# Fitting a minibinder to a MIP18 family-like protein

A phenylalanine sits at one end of a binding site on a bacterial MIP18 family-like domain-containing protein. With a nearby methionine it forms a greasy patch, beyond which lie a polar stretch of helix and the edge of a strand.

The target sequence: MKQFVPLKLDDSENHEKPVQQELPPSDAPVVDRIIANIKTVYDPEIPVDIFSLGLIYSVRFYEETKKAEVVMTLTSPGCFAAGMIPGQVEQKVLEVPEVETVHVELTFDPPWDKSMMSEAAKLELGFW

The starting minibinder, 63 residues long: QSYSHMTKADLKDMYKFQDLVEYYGKEGNAEEVIRLSEEYSEKHNYDFYYYLGLYIIQKYILQ

Predicted complex (target, then binder):
Amino acid sequence: MKQFVPLKLDDSENHEKPVQQELPPSDAPVVDRIIANIKTVYDPEIPVDIFSLGLIYSVRFYEETKKAEVVMTLTSPGCFAAGMIPGQVEQKVLEVPEVETVHVELTFDPPWDKSMMSEAAKLELGFW
Amino acid sequence: QSYSHMTKADLKDMYKFQDLVEYYGKEGNAEEVIRLSEEYSEKHNYDFYYYLGLYIIQKYILQ
């Protein structure tokens, strides 16, 4: 059984819907800039960005083909927002200059659980 | 499937669609949001446009 865990590169100070604009520098690794852009995507039902929610399982960038691959999940597979969020991820990933194509794989194995949220997101939402 | 076809060329229509449905959603024009959603979903064979249109209606028109 393959076991994905939420991707955590850095503890993010700007994962919440803040006015902060501390994006990584333009010479930061492409993956870091992809993740920063993904952090601008919010779940329509939970007011936390999808990276802090633990919805992003994997991010890869292939220099040779300029392709990004993202593995992600959703908090619930059955709502109309589920059709929207992967497309928003594609959009934000494509905004990174080096990325020419993107593929988003949606999986529910493992299913998302609220324990996958970052500690900051749990505090913001009143969970502990 | 539809997610695997996204390239940089698709961004222009994604932004144009978002701007249009945001505008008509804020105006309360659900009919135009629905029309645009169907048009872009069919043009691109991509359900993202349909679901984003539904979200806009829920957000601004409170249906």

Every structure and outcome here is a model's prediction, untested at the bench.

The binder's opening loop lies along the target's strand, its first helix meets the polar stretch around target Gln91, and its third helix covers target Phe80 and Met84. Each design adds binder mutations to the current lead, initially the starting sequence. They come in groups, so their individual roles can only be inferred.

## The greasy patch and the first helix

What happens with Tyr46 to Phe, Tyr51 to Phe, Leu54 to Phe and Gln58 to Arg? The predicted effect is negative. Without its hydroxyl, loop residue 46 loses its hydrogen bond to target Glu90. Phe54 settles against target Phe80, but binder residues 55 and 58 stop packing there, as do 48 and 52 on target Met84.

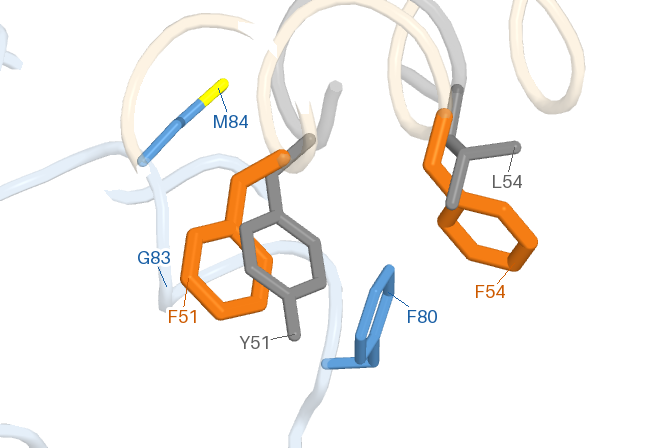
Tyr51 to Phe and Leu54 to Phe, with old side chains gray, new ones orange, and target Phe80, Gly83 and Met84 blue. Each close-up shows one of several predicted models, with close polar atoms joined by dashes; the discussion ignores those that don't recur across predictions.

How about Leu11 to His, Leu52 to Phe and Tyr55 to Arg? These are predicted to be strongly deleterious, leaving no reliable binding arrangement. In the current lead, Leu11 rests on target Gln91 and Leu94, while the other two cover the greasy patch, probably an awkward home for a charged arginine.

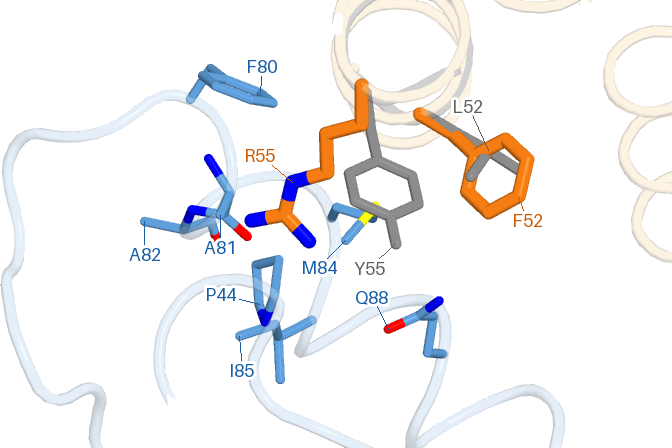
Tyr55 to Arg and Leu52 to Phe, overlaid on the earlier pose near target Pro44, Phe80 and Met84.

Do Gln18 to Asn, Tyr46 to Phe and Tyr51 to Phe help? They are predicted to destabilize the complex. The shorter Asn18 still hydrogen-bonds to target Gln91, but Phe46 can only lean on target Glu90, and binder residues 51 and 55 lose their packing on target Phe80.

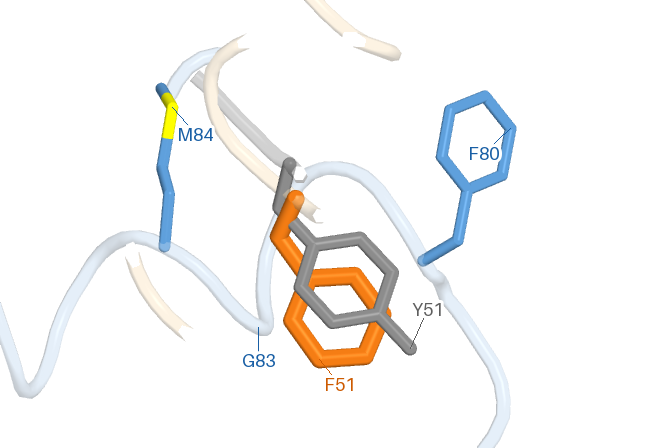
Tyr51 to Phe beside target Phe80, Gly83 and Met84.

What of Tyr3 to Glu, Ser4 to Arg and Leu11 to Phe? The predicted effect is sharply negative, and the binder's placement becomes uncertain. Both Ser4, against target His103, and Leu11, against the target helix, give way to bulkier residues, though no dependable contacts remain to show whether crowding matters.

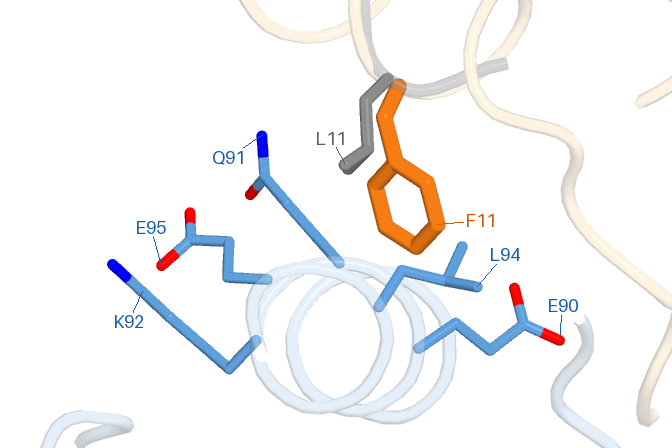
Leu11 to Phe, overlaid on the earlier pose near target Gln91, Leu94 and Glu95.

Where do Leu11 to Lys, Tyr46 to Asn and Tyr55 to Phe take the design? They are predicted to destabilize the complex greatly, and no convincing fit emerges. Lysine brings charge to a contact with target Leu94, which may cost more than trimming a hydroxyl from Tyr55.

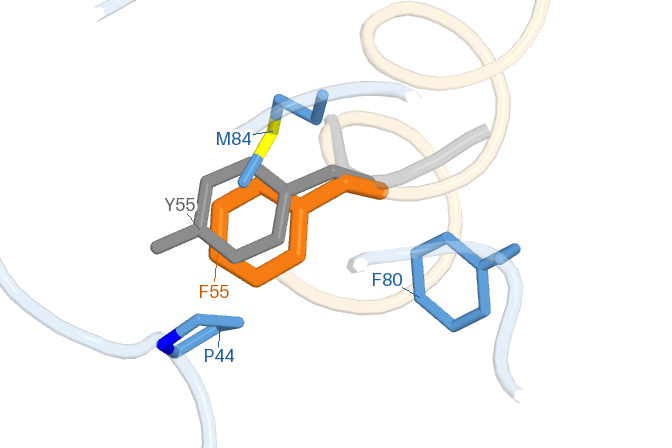
Tyr55 to Phe, overlaid on the earlier pose near target Pro44, Phe80 and Met84.

And Leu11 to Lys with Tyr3 to Trp and Gln18 to Asn? This design is also predicted to be highly deleterious, with no trustworthy placement. Tyr3 only grazes target Glu90, and Asn18 keeps its hydrogen bond in an earlier design, so suspicion again falls on the lysine.

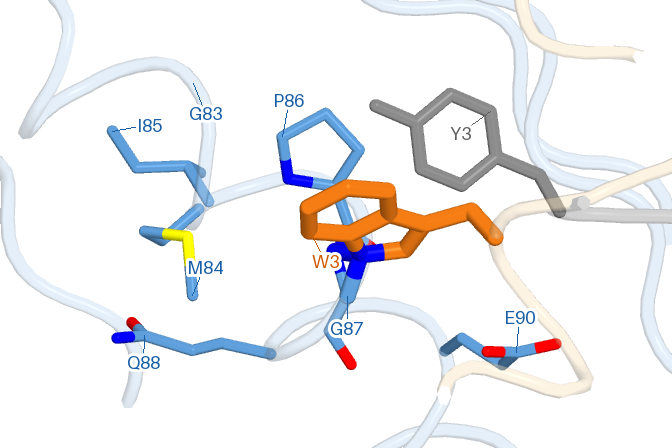
Tyr3 to Trp with target Met84, Pro86, Gly87 and Glu90.

## The target helix and the loop beyond it

What follows from Tyr3 to Arg, Lys8 to Asn, Phe48 to Tyr and Tyr51 to Val? A large negative effect is predicted, and the binding geometry is unresolved. Lys8, in the first helix, hydrogen-bonds to the backbone of target Leu94, Val96 and Val99. Its charged tip suits the carbonyls at a helix end, which asparagine may be too short to reach.

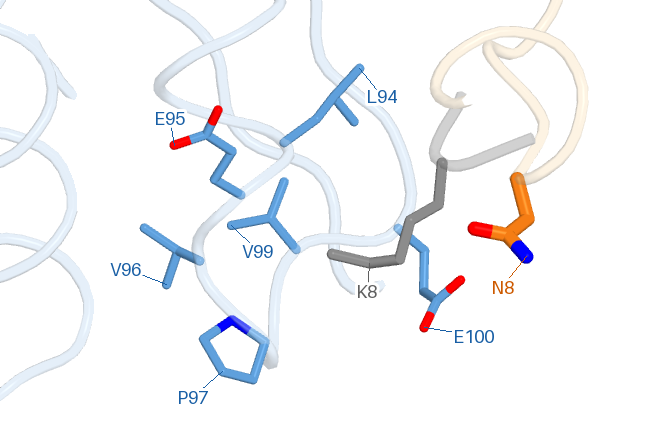
Lys8 to Asn, overlaid on the earlier pose near target Leu94, Val96 and Val99.

Does Lys8 to Arg, with Tyr46 to Phe, Phe48 to Met and Tyr51 to Ile, fare differently? It too is predicted to be severely deleterious, without a credible docked structure. Arginine keeps the charge, but its flat tip may fit those carbonyls poorly. The design also gives up two rings on target Met84 and the hydroxyl facing target Glu90.

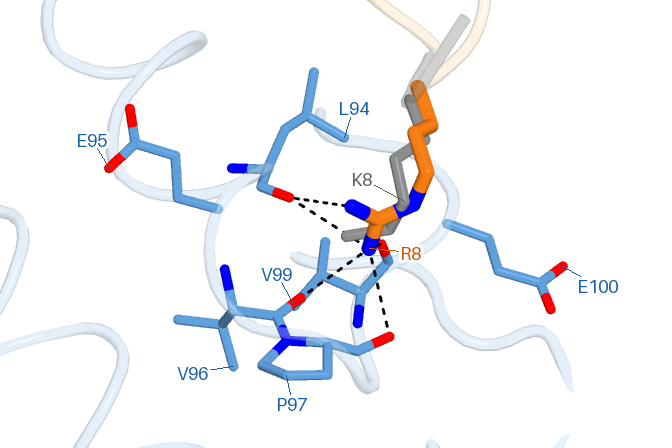
Lys8 to Arg with target Leu94, Val96, Val99 and Glu100.

How do Tyr3 to Trp, Tyr15 to Arg, Phe48 to Glu and Tyr51 to Ile perform? The predicted effect is strongly negative, with the binder's position in doubt. Tyr15's contact with target Glu95 is exchanged for an unknown one, and glutamate seems a poor substitute for the nonpolar ring over target Met84 and Gly87.

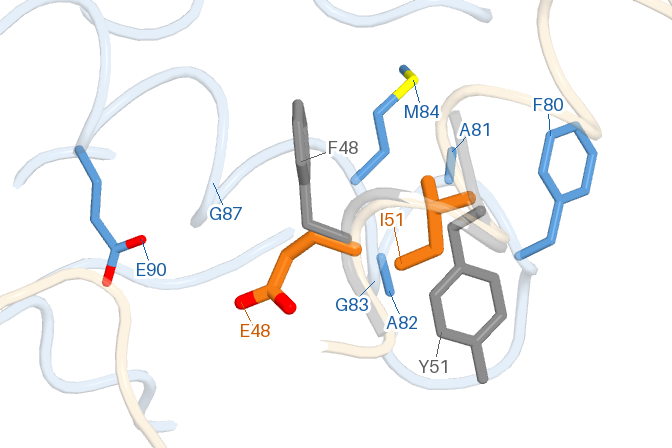
Tyr51 to Ile and Phe48 to Glu, overlaid on the earlier pose near target Phe80, Met84 and Gly87.

What about Met6 to Leu, Met14 to Gln, Tyr51 to Phe and Leu52 to Gln? Together they are predicted to destabilize the complex badly, leaving no clear binding mode. In the current lead, Met6, Met14 and Leu52 touch target Glu90, Gln91 and Met84 respectively. Two polar glutamines plausibly weaken that packing.

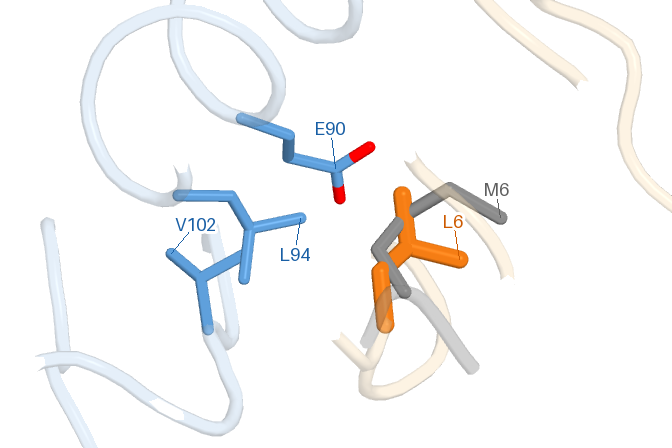
Met6 to Leu with target Glu90, Leu94 and Val102.

What comes of Gln18 to Met, Tyr46 to Val and Leu54 to Gly? They are predicted to be very deleterious, and the binder cannot be placed with confidence. Methionine and valine cannot replace the hydrogen bonds to target Gln91 and Glu90, while glycine may loosen the third helix.

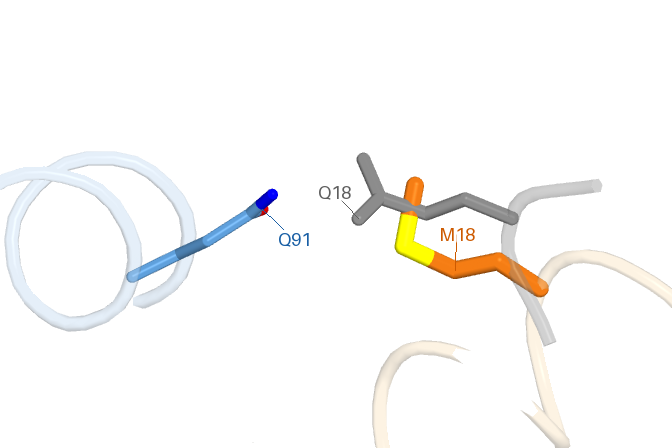
Gln18 to Met with target Gln91.

## The strand edge and the glutamates

What happens with His5 to Tyr, Met6 to Arg, Ser41 to Gln and Tyr51 to His? The predicted effect is positive, and this design becomes the current lead. His5 has no lasting partner, whereas the larger Tyr5 lies across target Thr101 and His103, a likely contribution. Arg6 keeps the backbone hydrogen bond to target Val102 and sets positive charge beside target Glu90. His51 still covers target Gly83 and Met84, and Gln41, in the second helix, stays off the interface.

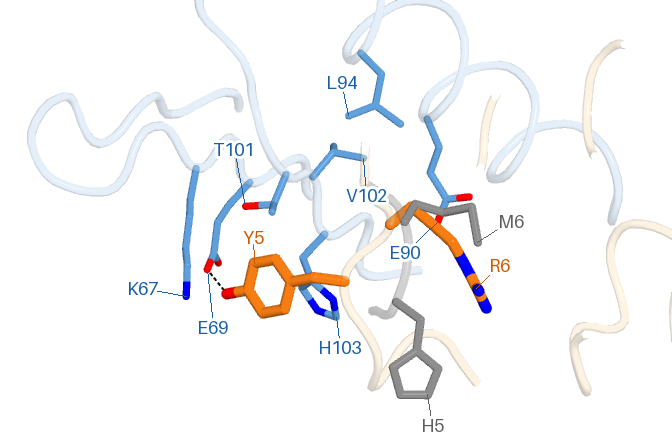
Met6 to Arg and His5 to Tyr with target Glu90, Thr101, Val102 and His103.

How about Tyr3 to Gly, Ser4 to Gln, Tyr46 to Asn and Leu52 to Phe? These are predicted to stabilize the complex, and all are carried forward. Asn46's amide preserves the hydrogen bond to target Glu90, while the other new residues make little contact. The gain may be indirect: Arg6 now forms a salt bridge with target Glu90, and Tyr5 reaches target Glu69. Asn46 and Phe52 also appear in earlier deleterious designs, so a group's outcome need not apply to each member.

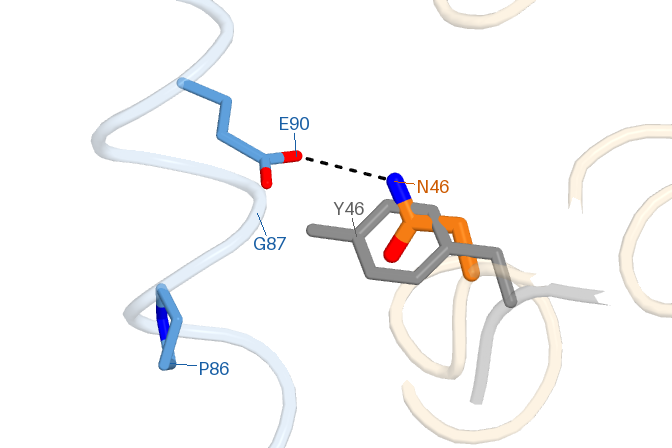
Tyr46 to Asn with target Pro86, Gly87 and Glu90.

What do Tyr5 to Ala, Leu11 to Tyr and His51 to Asp do? They are predicted to be strongly deleterious, with no dependable complex. Alanine cannot match Tyr5's spread across the target's strands or its hydrogen bond to target Glu69. Aspartate puts charge on the greasy patch and cannot donate the hydrogen bond that His51 makes here to the backbone of target Phe80.

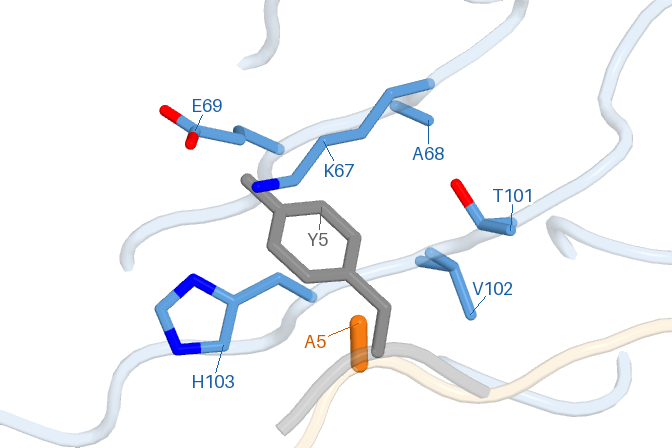
Tyr5 to Ala with target Lys67, Glu69, Thr101 and His103.

And Leu11 to Tyr with Tyr15 to Lys and Val33 to Ile? This combination is predicted to be beneficial and becomes the current lead. Tyr11 keeps leucine's packing and adds a hydrogen bond to target Glu95, while Lys15 replaces a neutral hydrogen bond to that glutamate with a salt bridge. Ile33 has no steady target partner. Since tyrosine can fit at position 11, the previous design probably suffers from its other mutations, although Tyr11 may depend on Lys15.

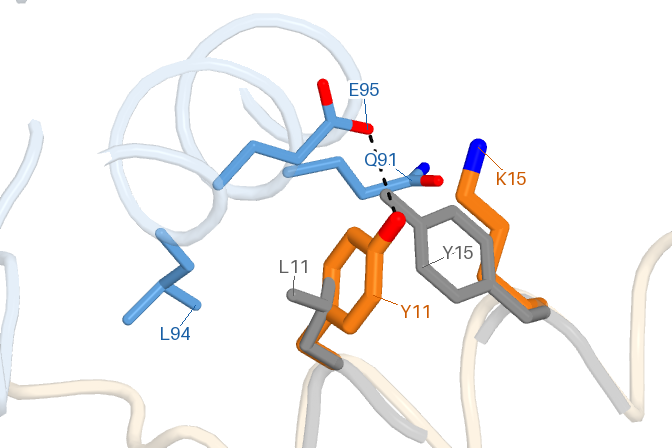
Leu11 to Tyr and Tyr15 to Lys with target Gln91, Leu94 and Glu95.

What of Arg6 to Ile, Tyr11 to Leu, Phe52 to Glu and Leu54 to Tyr? The predicted effect is large and negative, so the current lead stands. Ile6 and Leu11 still pack, but the salt bridge to target Glu90 and a hydrogen bond to target Glu95 disappear. Glu52 presses charge against target Met84, and Tyr54 loses hold of target Phe80.

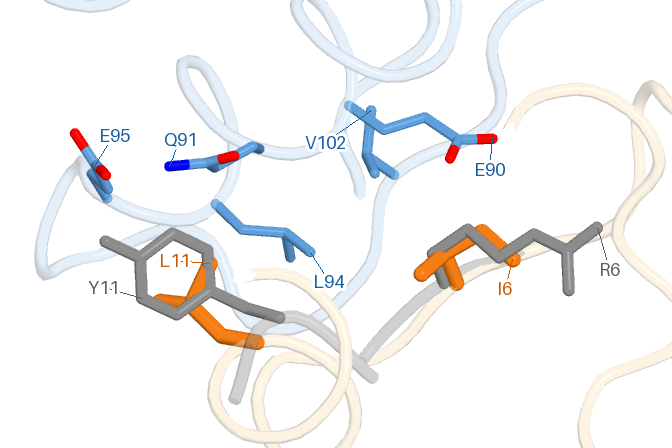
Arg6 to Ile and Tyr11 to Leu with target Glu90, Leu94 and Glu95.

## The whole interface

The best design combines the three retained groups of mutations and is predicted to form a far more favorable complex than the starting binder.

Its sequence: QSGQYRTKADYKDMKKFQDLVEYYGKEGNAEEIIRLSEEYQEKHNNDFYYHFGLYIIQKYILQ

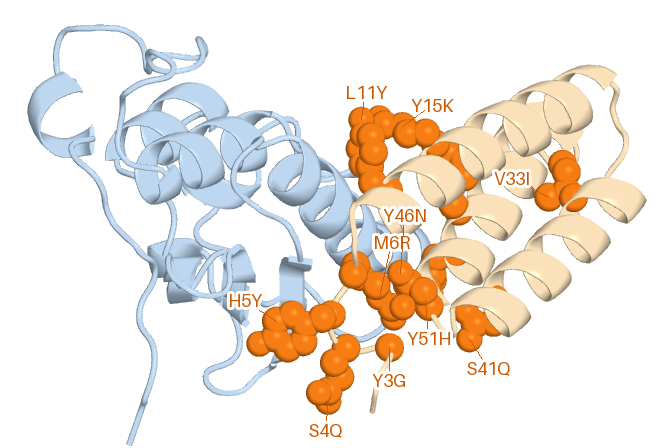
The final complex, with the target pale blue, the binder pale orange and side chains that differ from the start as orange spheres.

The predictions favor a binder that pairs packing with polar partners for the target's glutamates: Tyr5 across the strands for Glu69, Arg6 and a hydrogen-bond donor at position 46 for Glu90, and Tyr11 and Lys15 for Glu95. They favor keeping Lys8 for the backbone at the end of the target helix, and Met14 and Gln18 against target Gln91.

Over the target's greasy patch, they favor uncharged rings at binder positions 48, 51, 52 and 55, with leucine at 54. As far as grouped mutations can show, the things to avoid are charge on that patch, lysine at position 11, a tiny side chain at 5, and nonpolar replacements for the glutamates' partners.